Client: The site on Hfq, an RNA chaperone from Bacillus, mixes lysines and glutamates with small nonpolar patches. How does a nanobody cover those patches while accommodating charges of both signs?

The target sequence is: MYIELDFVMQYLDHKKMPCTFVLQGGKSLKGIIDGRDTYTIFVQTEEKTHCLFKGSVIDIIPAEKLDLKEIKDITYKWNQEQMKKKQMSQKNNVSKKSLFVESKF

The starting nanobody is: QVQLQESGGGLVQPGGSLRLSCAASGSISRFLAMGWYRQPPGKQREWVATITSKGTTRYADSVKGRFAISRDNAKNTVYLQMNDLKPEDTAVYYCNAPSSEPRSWGQGTQVTVSS

In silico complex, binder last:
Amino acid sequence: MYIELDFVMQYLDHKKMPCTFVLQGGKSLKGIIDGRDTYTIFVQTEEKTHCLFKGSVIDIIPAEKLDLKEIKDITYKWNQEQMKKKQMSQKNNVSKKSLFVESKF
Amino acid sequence: QVQLQESGGGLVQPGGSLRLSCAASGSISRFLAMGWYRQPPGKQREWVATITSKGTTRYADSVKGRFAISRDNAKNTVYLQMNDLKPEDTAVYYCNAPSSEPRSWGQGTQVTVSS
Repeated sequence: MYIELDFVMQYLDHKKMPCTFVLQGGKSLKGIIDGRDTYTIFVQTEEKTHCLFKGSVIDIIPAEKLDLKEIKDITYKWNQEQMKKKQMSQKNNVSKKSLFVESKF
Repeated sequence: QVQLQESGGGLVQPGGSLRLSCAASGSISRFLAMGWYRQPPGKQREWVATITSKGTTRYADSVKGRFAISRDNAKNTVYLQMNDLKPEDTAVYYCNAPSSEPRSWGQGTQVTVSS
């Protein structure tokens, strides 16, 4: 089965699942994904929010086992609903096309 | 080791309300997130709601707008307020703190929605 890593991150962010992030250099960080963009993951710990470059993350170890089929099905549904909302907003309000916060990872 | 105990379940009519409690034997402030899960009859356990240590809440689509998760750190307790209950909400409800520490599921608390 094929799934984009970004959909796994979307799921972890949505569910607010605690993860261990293994970083280059051997250090690790325990936190919750609290947003992301093309190149970064924002990770909330007990004390602060860290901005982690995706290229510096070696591994993401979720606290719960992942069901990749469930994640694929759920994120597909979520993304379909977002596309419907965007289409209706553009029809009703001539919404901006300038927002380009779209994660490719 | 922190132990979690669910309570507050019962039999209610459709449209009714219940408040579930998850009492912890120790401080819950060390958990980054705590959640409610449920196991409907003959089905696998499913996620219901999460609350983070900073108070951010998230809900499964099936309960959004009807259930509210909250926490009281002074009482070491997490709550699930369930409103507008439907027969499909019938399940054994469990609380858990997904983390690196091993934790087995408790016995849970039965919620039955039936006329």

Consultant: We can follow that through successive replacements, each step judged against the best design so far, the baseline. All structures and outcomes here are computed predictions, not measurements. Numbering runs sequentially along each chain, without an antibody scheme.

Client: What does Lys54Trp/Ser99Phe do? The binder's Lys54, in CDR2, rests against target Gln44, while Ser99, in CDR3, grazes target Ala63.

Consultant: It ranks better and becomes the baseline. Trp54 keeps target Gln44 and adds Ile32, while Phe99 spreads over target Pro18, Cys19, Thr20, Lys30 and Ala63. More buried surface probably helps, though either ring could be responsible.

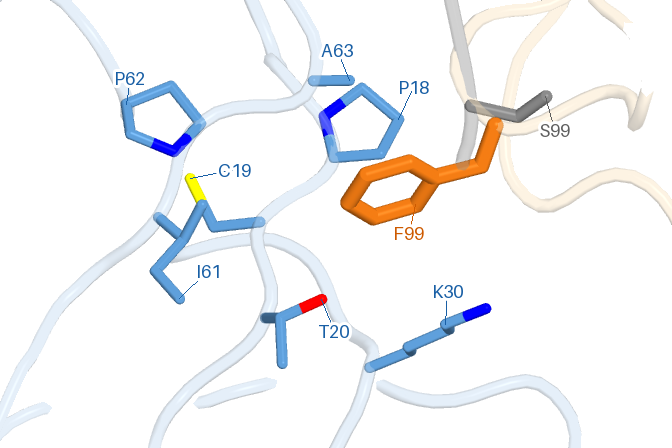
Ser99Phe is shown near target Pro18, Thr20 and Lys30, with the old side chain gray, the new one orange and target residues blue. Throughout, dashed lines are the polar contacts of just the one model drawn; only those that persist from model to model count as bonds in the text.

Client: And Arg30Lys/Phe99Gln/Arg103Trp? The binder's Arg30, in CDR1, brushes target Glu46, Phe99 has those new contacts, and Arg103, in CDR3, forms a salt bridge with target Glu64.

Consultant: This ranks better, so all three stay. The binder's Lys30 and Trp103 hold no steady contact, and Gln99 only skims target Ala63. Binder Leu32 gains target Pro18 and Lys30, but the contacts don't readily explain the improvement. Apparently neither Phe99 nor that salt bridge is essential.

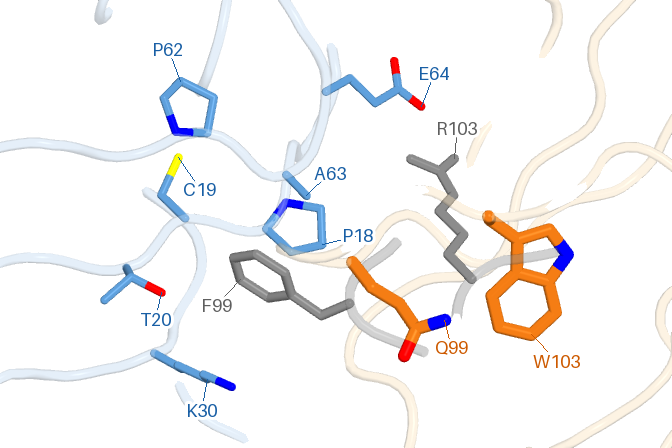
Phe99Gln/Arg103Trp is shown with target Pro18, Lys30, Ala63 and Glu64.

Client: What about Leu32Ile/Arg58Tyr/Ser100Ile? Leu32, in CDR1, lies on target Pro18, Lys30 and Gly31. Arg58, in CDR2, meets target His14 and the like-charged Lys16, and Ser100 grazes target Lys30 and Ala63.

Consultant: It ranks far worse, with no reliable docking predicted. Isoleucine branches nearer the backbone than leucine and may fit poorly, outweighing any relief of charge repulsion.

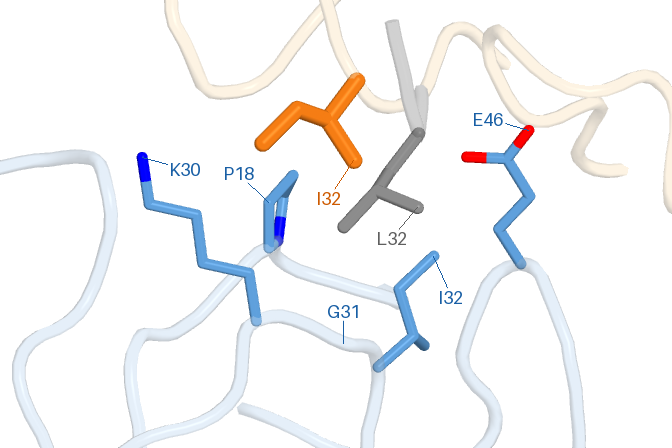
Leu32Ile is shown beside target Pro18, Lys30 and Gly31.

Client: Take Ala33Ile/Ser53Gln. Ala33, in CDR1, sits on target Pro18, and Ser53, in CDR2, hardly reaches target Glu46.

Consultant: The pair ranks far worse, leaving the binder's placement uncertain. The space against target Pro18 may admit little more than a methyl group.

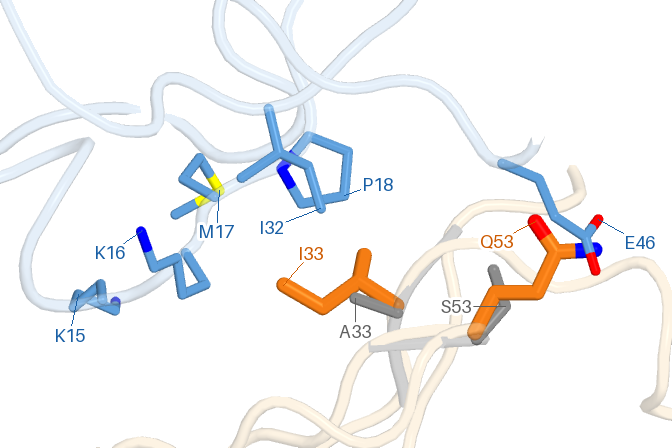
Ala33Ile/Ser53Gln is laid onto the baseline pose near target Pro18 and Glu46.

Client: How does Ala33Arg/Thr50Trp fare? Ala33 still touches target Pro18, and Thr50, in CDR2, hydrogen bonds to the backbone of target Lys15.

Consultant: It ranks far worse, and no convincing complex emerges. Both side chains grow considerably and the threonine hydroxyl disappears, so crowding and a lost hydrogen bond are both plausible.

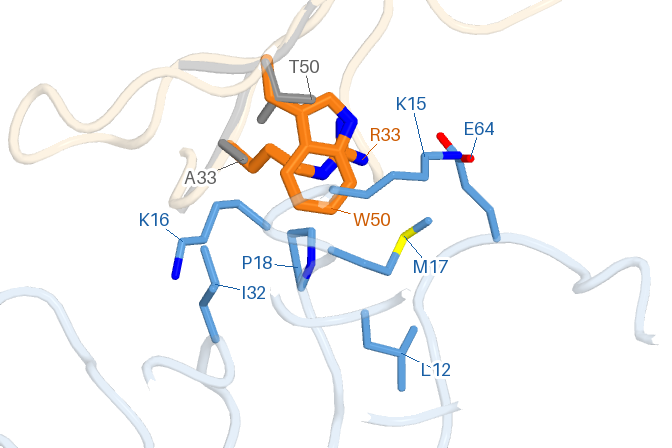
Ala33Arg/Thr50Trp is overlaid on the baseline pose by target Lys15, Lys16 and Pro18.

Client: Consider Leu32Gln/Ser53Gly/Thr56Val. Leu32 covers target Pro18, Lys30 and Gly31, Ser53 skims target Glu46, and Thr56, in CDR2, leans on target Lys16.

Consultant: The variant ranks far worse and has no dependable pose. An amide may be a poor substitute for leucine's greasy surface, although the CDR2 replacements could also contribute.

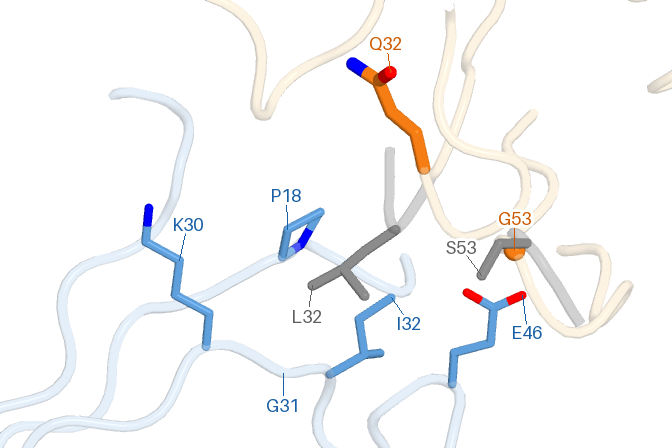
Leu32Gln/Ser53Gly is placed on the baseline pose beside target Lys30, Gly31 and Glu46.

Client: And Ser29Gly/Thr50Ser/Pro98Val? Ser29, in CDR1, brushes target Glu46, Thr50 bonds to the target's Lys15 backbone, and Pro98, in CDR3, contacts target Pro18 and Glu64.

Consultant: That ranks far worse, without a trustworthy arrangement. Serine keeps the hydroxyl at position 50, so perhaps threonine's methyl matters too, or valine suits position 98 badly.

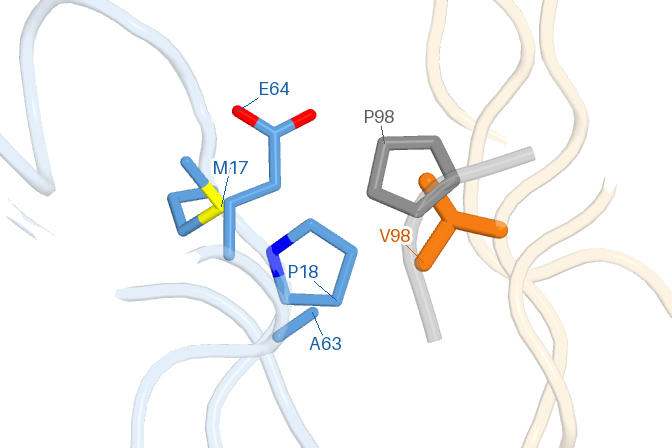
Pro98Val is superimposed on the baseline pose near target Pro18 and Glu64.

Client: What happens with Ser53Lys/Pro98Asp/Pro102Gly? Ser53 grazes target Glu46, Pro98 lies against target Pro18 and Glu64, and Pro102, in CDR3, has no lasting contact.

Consultant: The set ranks better and is carried forward. Lys53 forms a salt bridge with target Glu46, and Asp98 forms one with target Lys30 while still touching Pro18. Gly102 skims target Ala63, and binder Trp103 settles onto target Pro18 and Ala63. Charge pairing is the likely gain, though no replacement is isolated.

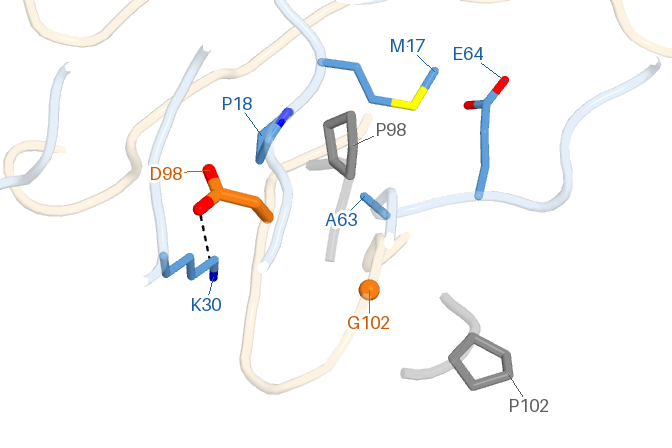
Pro98Asp/Pro102Gly is shown with target Pro18, Lys30 and Ala63.

Client: How about Leu32Tyr/Asp98Gln? Leu32 now spans target Lys30, Gly31, Ile32 and Glu46, and Asp98 pairs with target Lys30.

Consultant: It ranks far worse, with the docking unresolved. Glutamine gives up the negative charge and tyrosine adds bulk, so both may disturb the fit around target Lys30.

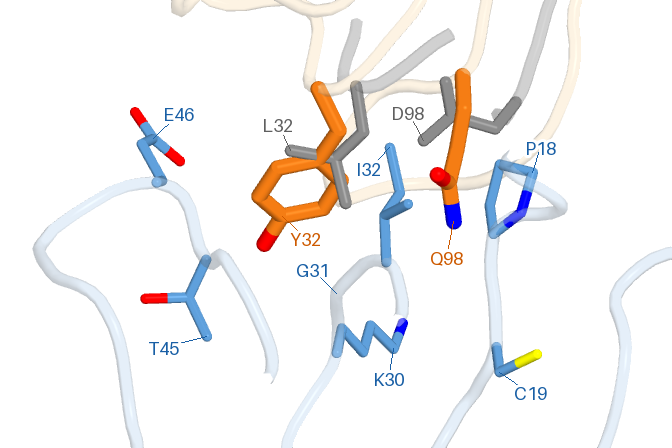
Leu32Tyr/Asp98Gln is shown around target Lys30, Gly31 and Ile32.

Client: Take Trp54Lys/Asp98Tyr/Trp103Phe. Trp54 rests on target Gln44 and Thr45, and Asp98 bridges to target Lys30. Trp103 covers target Pro18, Ala63 and Glu64, hydrogen bonding to the glutamate.

Consultant: This ranks far worse. Lys54 finds a salt bridge with target Asp34, but Tyr98 touches target Pro18 and Ala63 without reaching Lys30, and Phe103 lacks the hydrogen bond. The new charge pair seemingly cannot repay those losses.

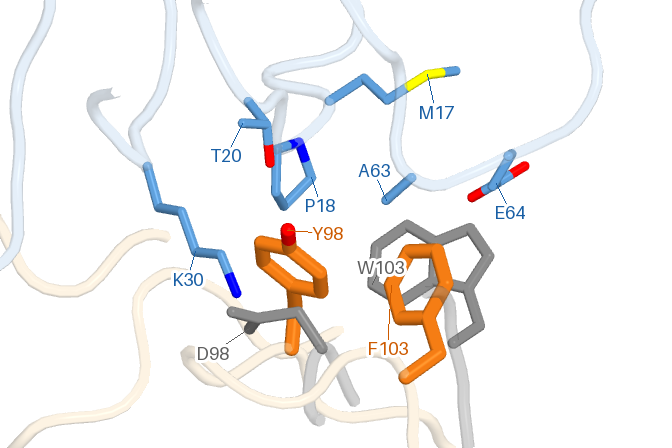
Asp98Tyr/Trp103Phe is shown with target Pro18, Lys30, Ala63 and Glu64.

Client: What of Leu32Phe/Trp54Ser/Thr56Ile? Leu32 lies along target Lys30 to Ile32, Trp54 on target Gln44 and Thr45, and Thr56 on target Lys16.

Consultant: It ranks far worse and finds no secure position. Position 32 may need leucine's shape as well as its hydrophobicity, and serine offers little of tryptophan's surface.

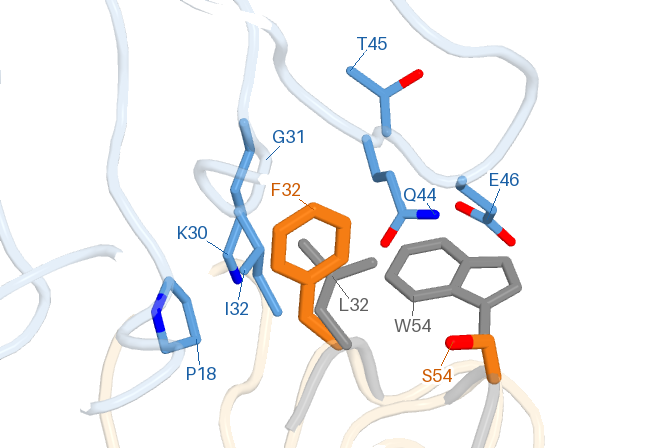
Leu32Phe/Trp54Ser is laid onto the baseline pose near target Gly31, Ile32 and Gln44.

Client: And Thr52Arg/Tyr59Phe/Gly102Gln? Thr52, in CDR2, contacts target Lys16 and Ile32, while Tyr59 and Gly102 just brush target His14 and Ala63, respectively.

Consultant: The combination ranks far worse, yielding no credible pose. I suspect Arg52, which would put bulk and positive charge beside target Lys16.

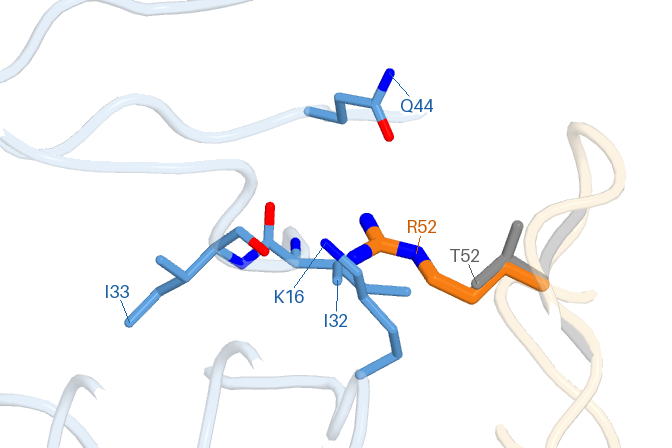
Thr52Arg is overlaid on the baseline pose beside target Lys16 and Ile32.

Client: What does Leu32Lys/Thr56Met do? Leu32 touches target Lys30, Gly31, Ile32 and Glu46, and Thr56 touches target Lys16.

Consultant: It ranks far worse, and the modelled docking is unreliable. A lysine might reach target Glu46, but it would also bring charge onto a nonpolar patch beside target Lys30. Methionine's share is unknown.

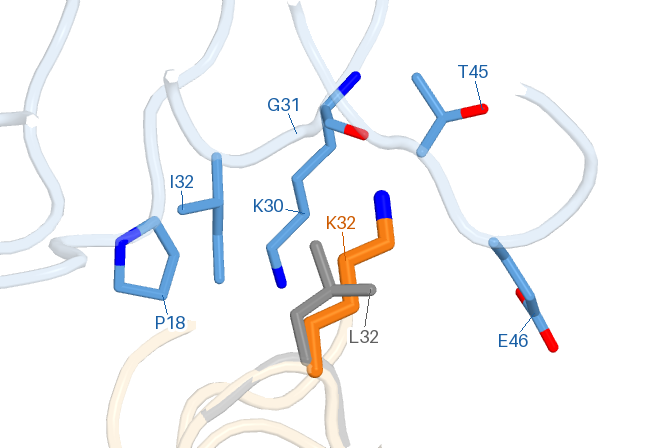
Leu32Lys is placed on the baseline pose among target Lys30, Ile32 and Glu46.

Client: Consider Gly102Glu/Trp103Leu. Gly102 grazes target Ala63, while Trp103 lies over target Pro18 and Ala63 and hydrogen bonds to Glu64.

Consultant: This pair ranks better and gives a new baseline. Glu102 still only grazes the target, but Leu103 nestles against target Met17 and Ala63, making a backbone-to-backbone hydrogen bond with the alanine. Binder Asp98 adds a backbone hydrogen bond with target Lys30, and framework Tyr37 bonds to target Lys15. The smaller leucine may let CDR3 sit closer.

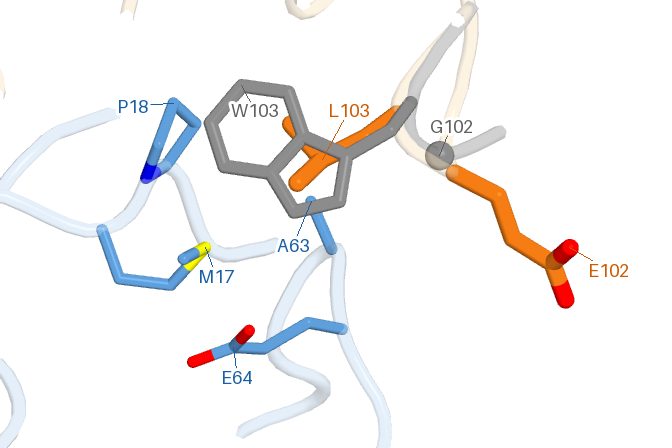
Gly102Glu/Trp103Leu is shown with target Met17, Ala63 and Glu64.

Client: How does Thr52Leu/Thr56Ile/Glu101Tyr fare? Both threonines touch target Lys16, Thr52 also meets target Ile32, and Glu101, in CDR3, skims target Thr20, Pro62 and Ala63.

Consultant: It ranks far worse, with no well-defined complex. The surroundings of target Lys16 may prefer small polar residues, though the tyrosine could also interfere.

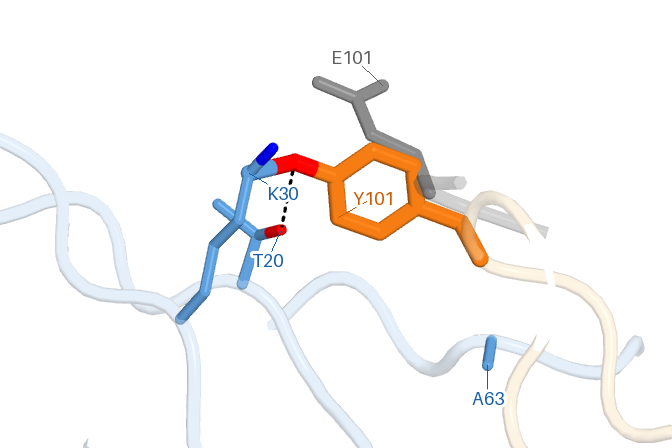
Glu101Tyr is shown near target Thr20, Lys30 and Ala63.

Client: And Asp98Trp/Leu103Phe? Asp98 touches target Pro18 and holds Lys30 by salt bridge and hydrogen bond, while Leu103 meets target Met17 and Ala63.

Consultant: The variant ranks worse. Both rings contact target Pro18 and Ala63, but the bonds to target Lys30 and the Ala63 backbone vanish, and binder Leu32 leaves target Lys30, Gly31 and Ile32. Aromatic bulk appears to displace more useful contacts.

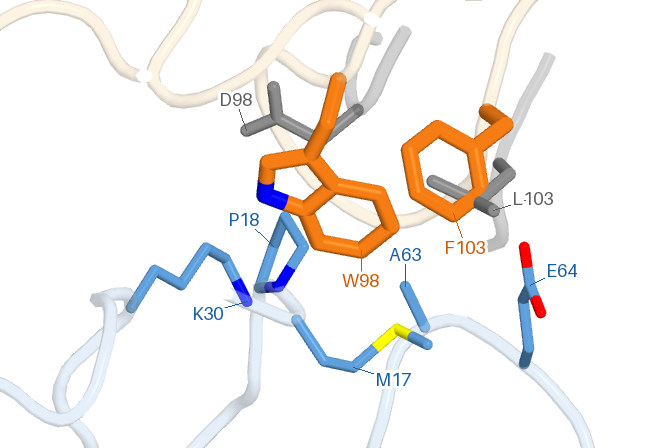
Asp98Trp/Leu103Phe is shown with target Met17, Pro18, Lys30 and Ala63.

Client: What about Thr50Val/Trp54Phe/Asp98Asn? Thr50 bonds to the target's Lys15 backbone, Trp54 covers target Gln44 and Thr45, and Asp98 pairs with target Lys30.

Consultant: It ranks far worse, and no pose is convincing. Shapes change little, but a hydroxyl and a charge go and a ring shrinks, suggesting that similar shape is insufficient.

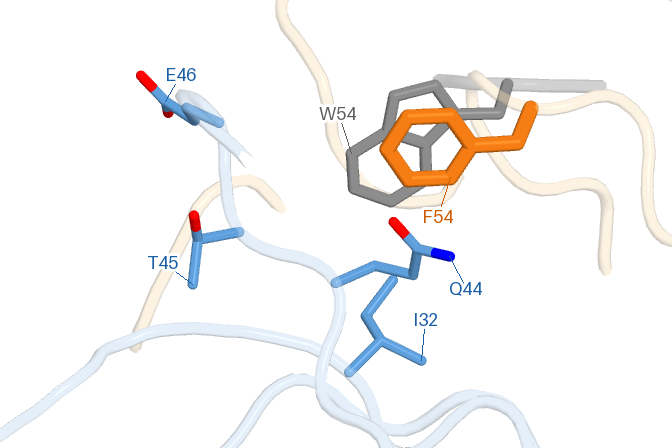
Trp54Phe is shown beside target Ile32, Gln44 and Thr45.

Client: Which design is best overall, and what does this target want?

Consultant: The baseline reached with Gly102Glu/Trp103Leu ranks far better than the start and has a confidently predicted interface. Relative to the start, it carries Arg30Lys/Ser53Lys/Lys54Trp/Pro98Asp/Ser99Gln/Pro102Glu/Arg103Leu.

Its sequence is: QVQLQESGGGLVQPGGSLRLSCAASGSISKFLAMGWYRQPPGKQREWVATITKWGTTRYADSVKGRFAISRDNAKNTVYLQMNDLKPEDTAVYYCNADQSEELSWGQGTQVTVSS

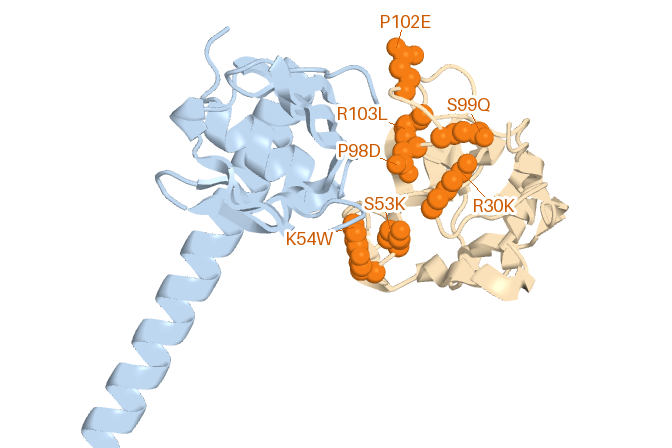
The final complex is shown with the target pale blue, the binder pale orange and side chains that differ from the start as orange spheres.

Consultant: The predictions favor matched charges around compact packing. On the binder, that means Asp98 opposite target Lys30, Lys53 opposite target Glu46, Leu32 over target Gly31 and Ile32, and small Ala33 on target Pro18. They also favor Trp54 on target Gln44 and Thr45, Leu103 against target Met17 and Ala63, and threonines at binder positions 50, 52 and 56 along target Lys15 and Lys16. Binder Tyr37, Trp47 and Arg58 complete the contact with target His14 to Lys16 and Glu64.

Because replacements come in groups, each preference is an inference. The predictions argue against exchanging binder Leu32, enlarging Ala33, swapping out those threonines, or removing the charge of Asp98 once it is paired.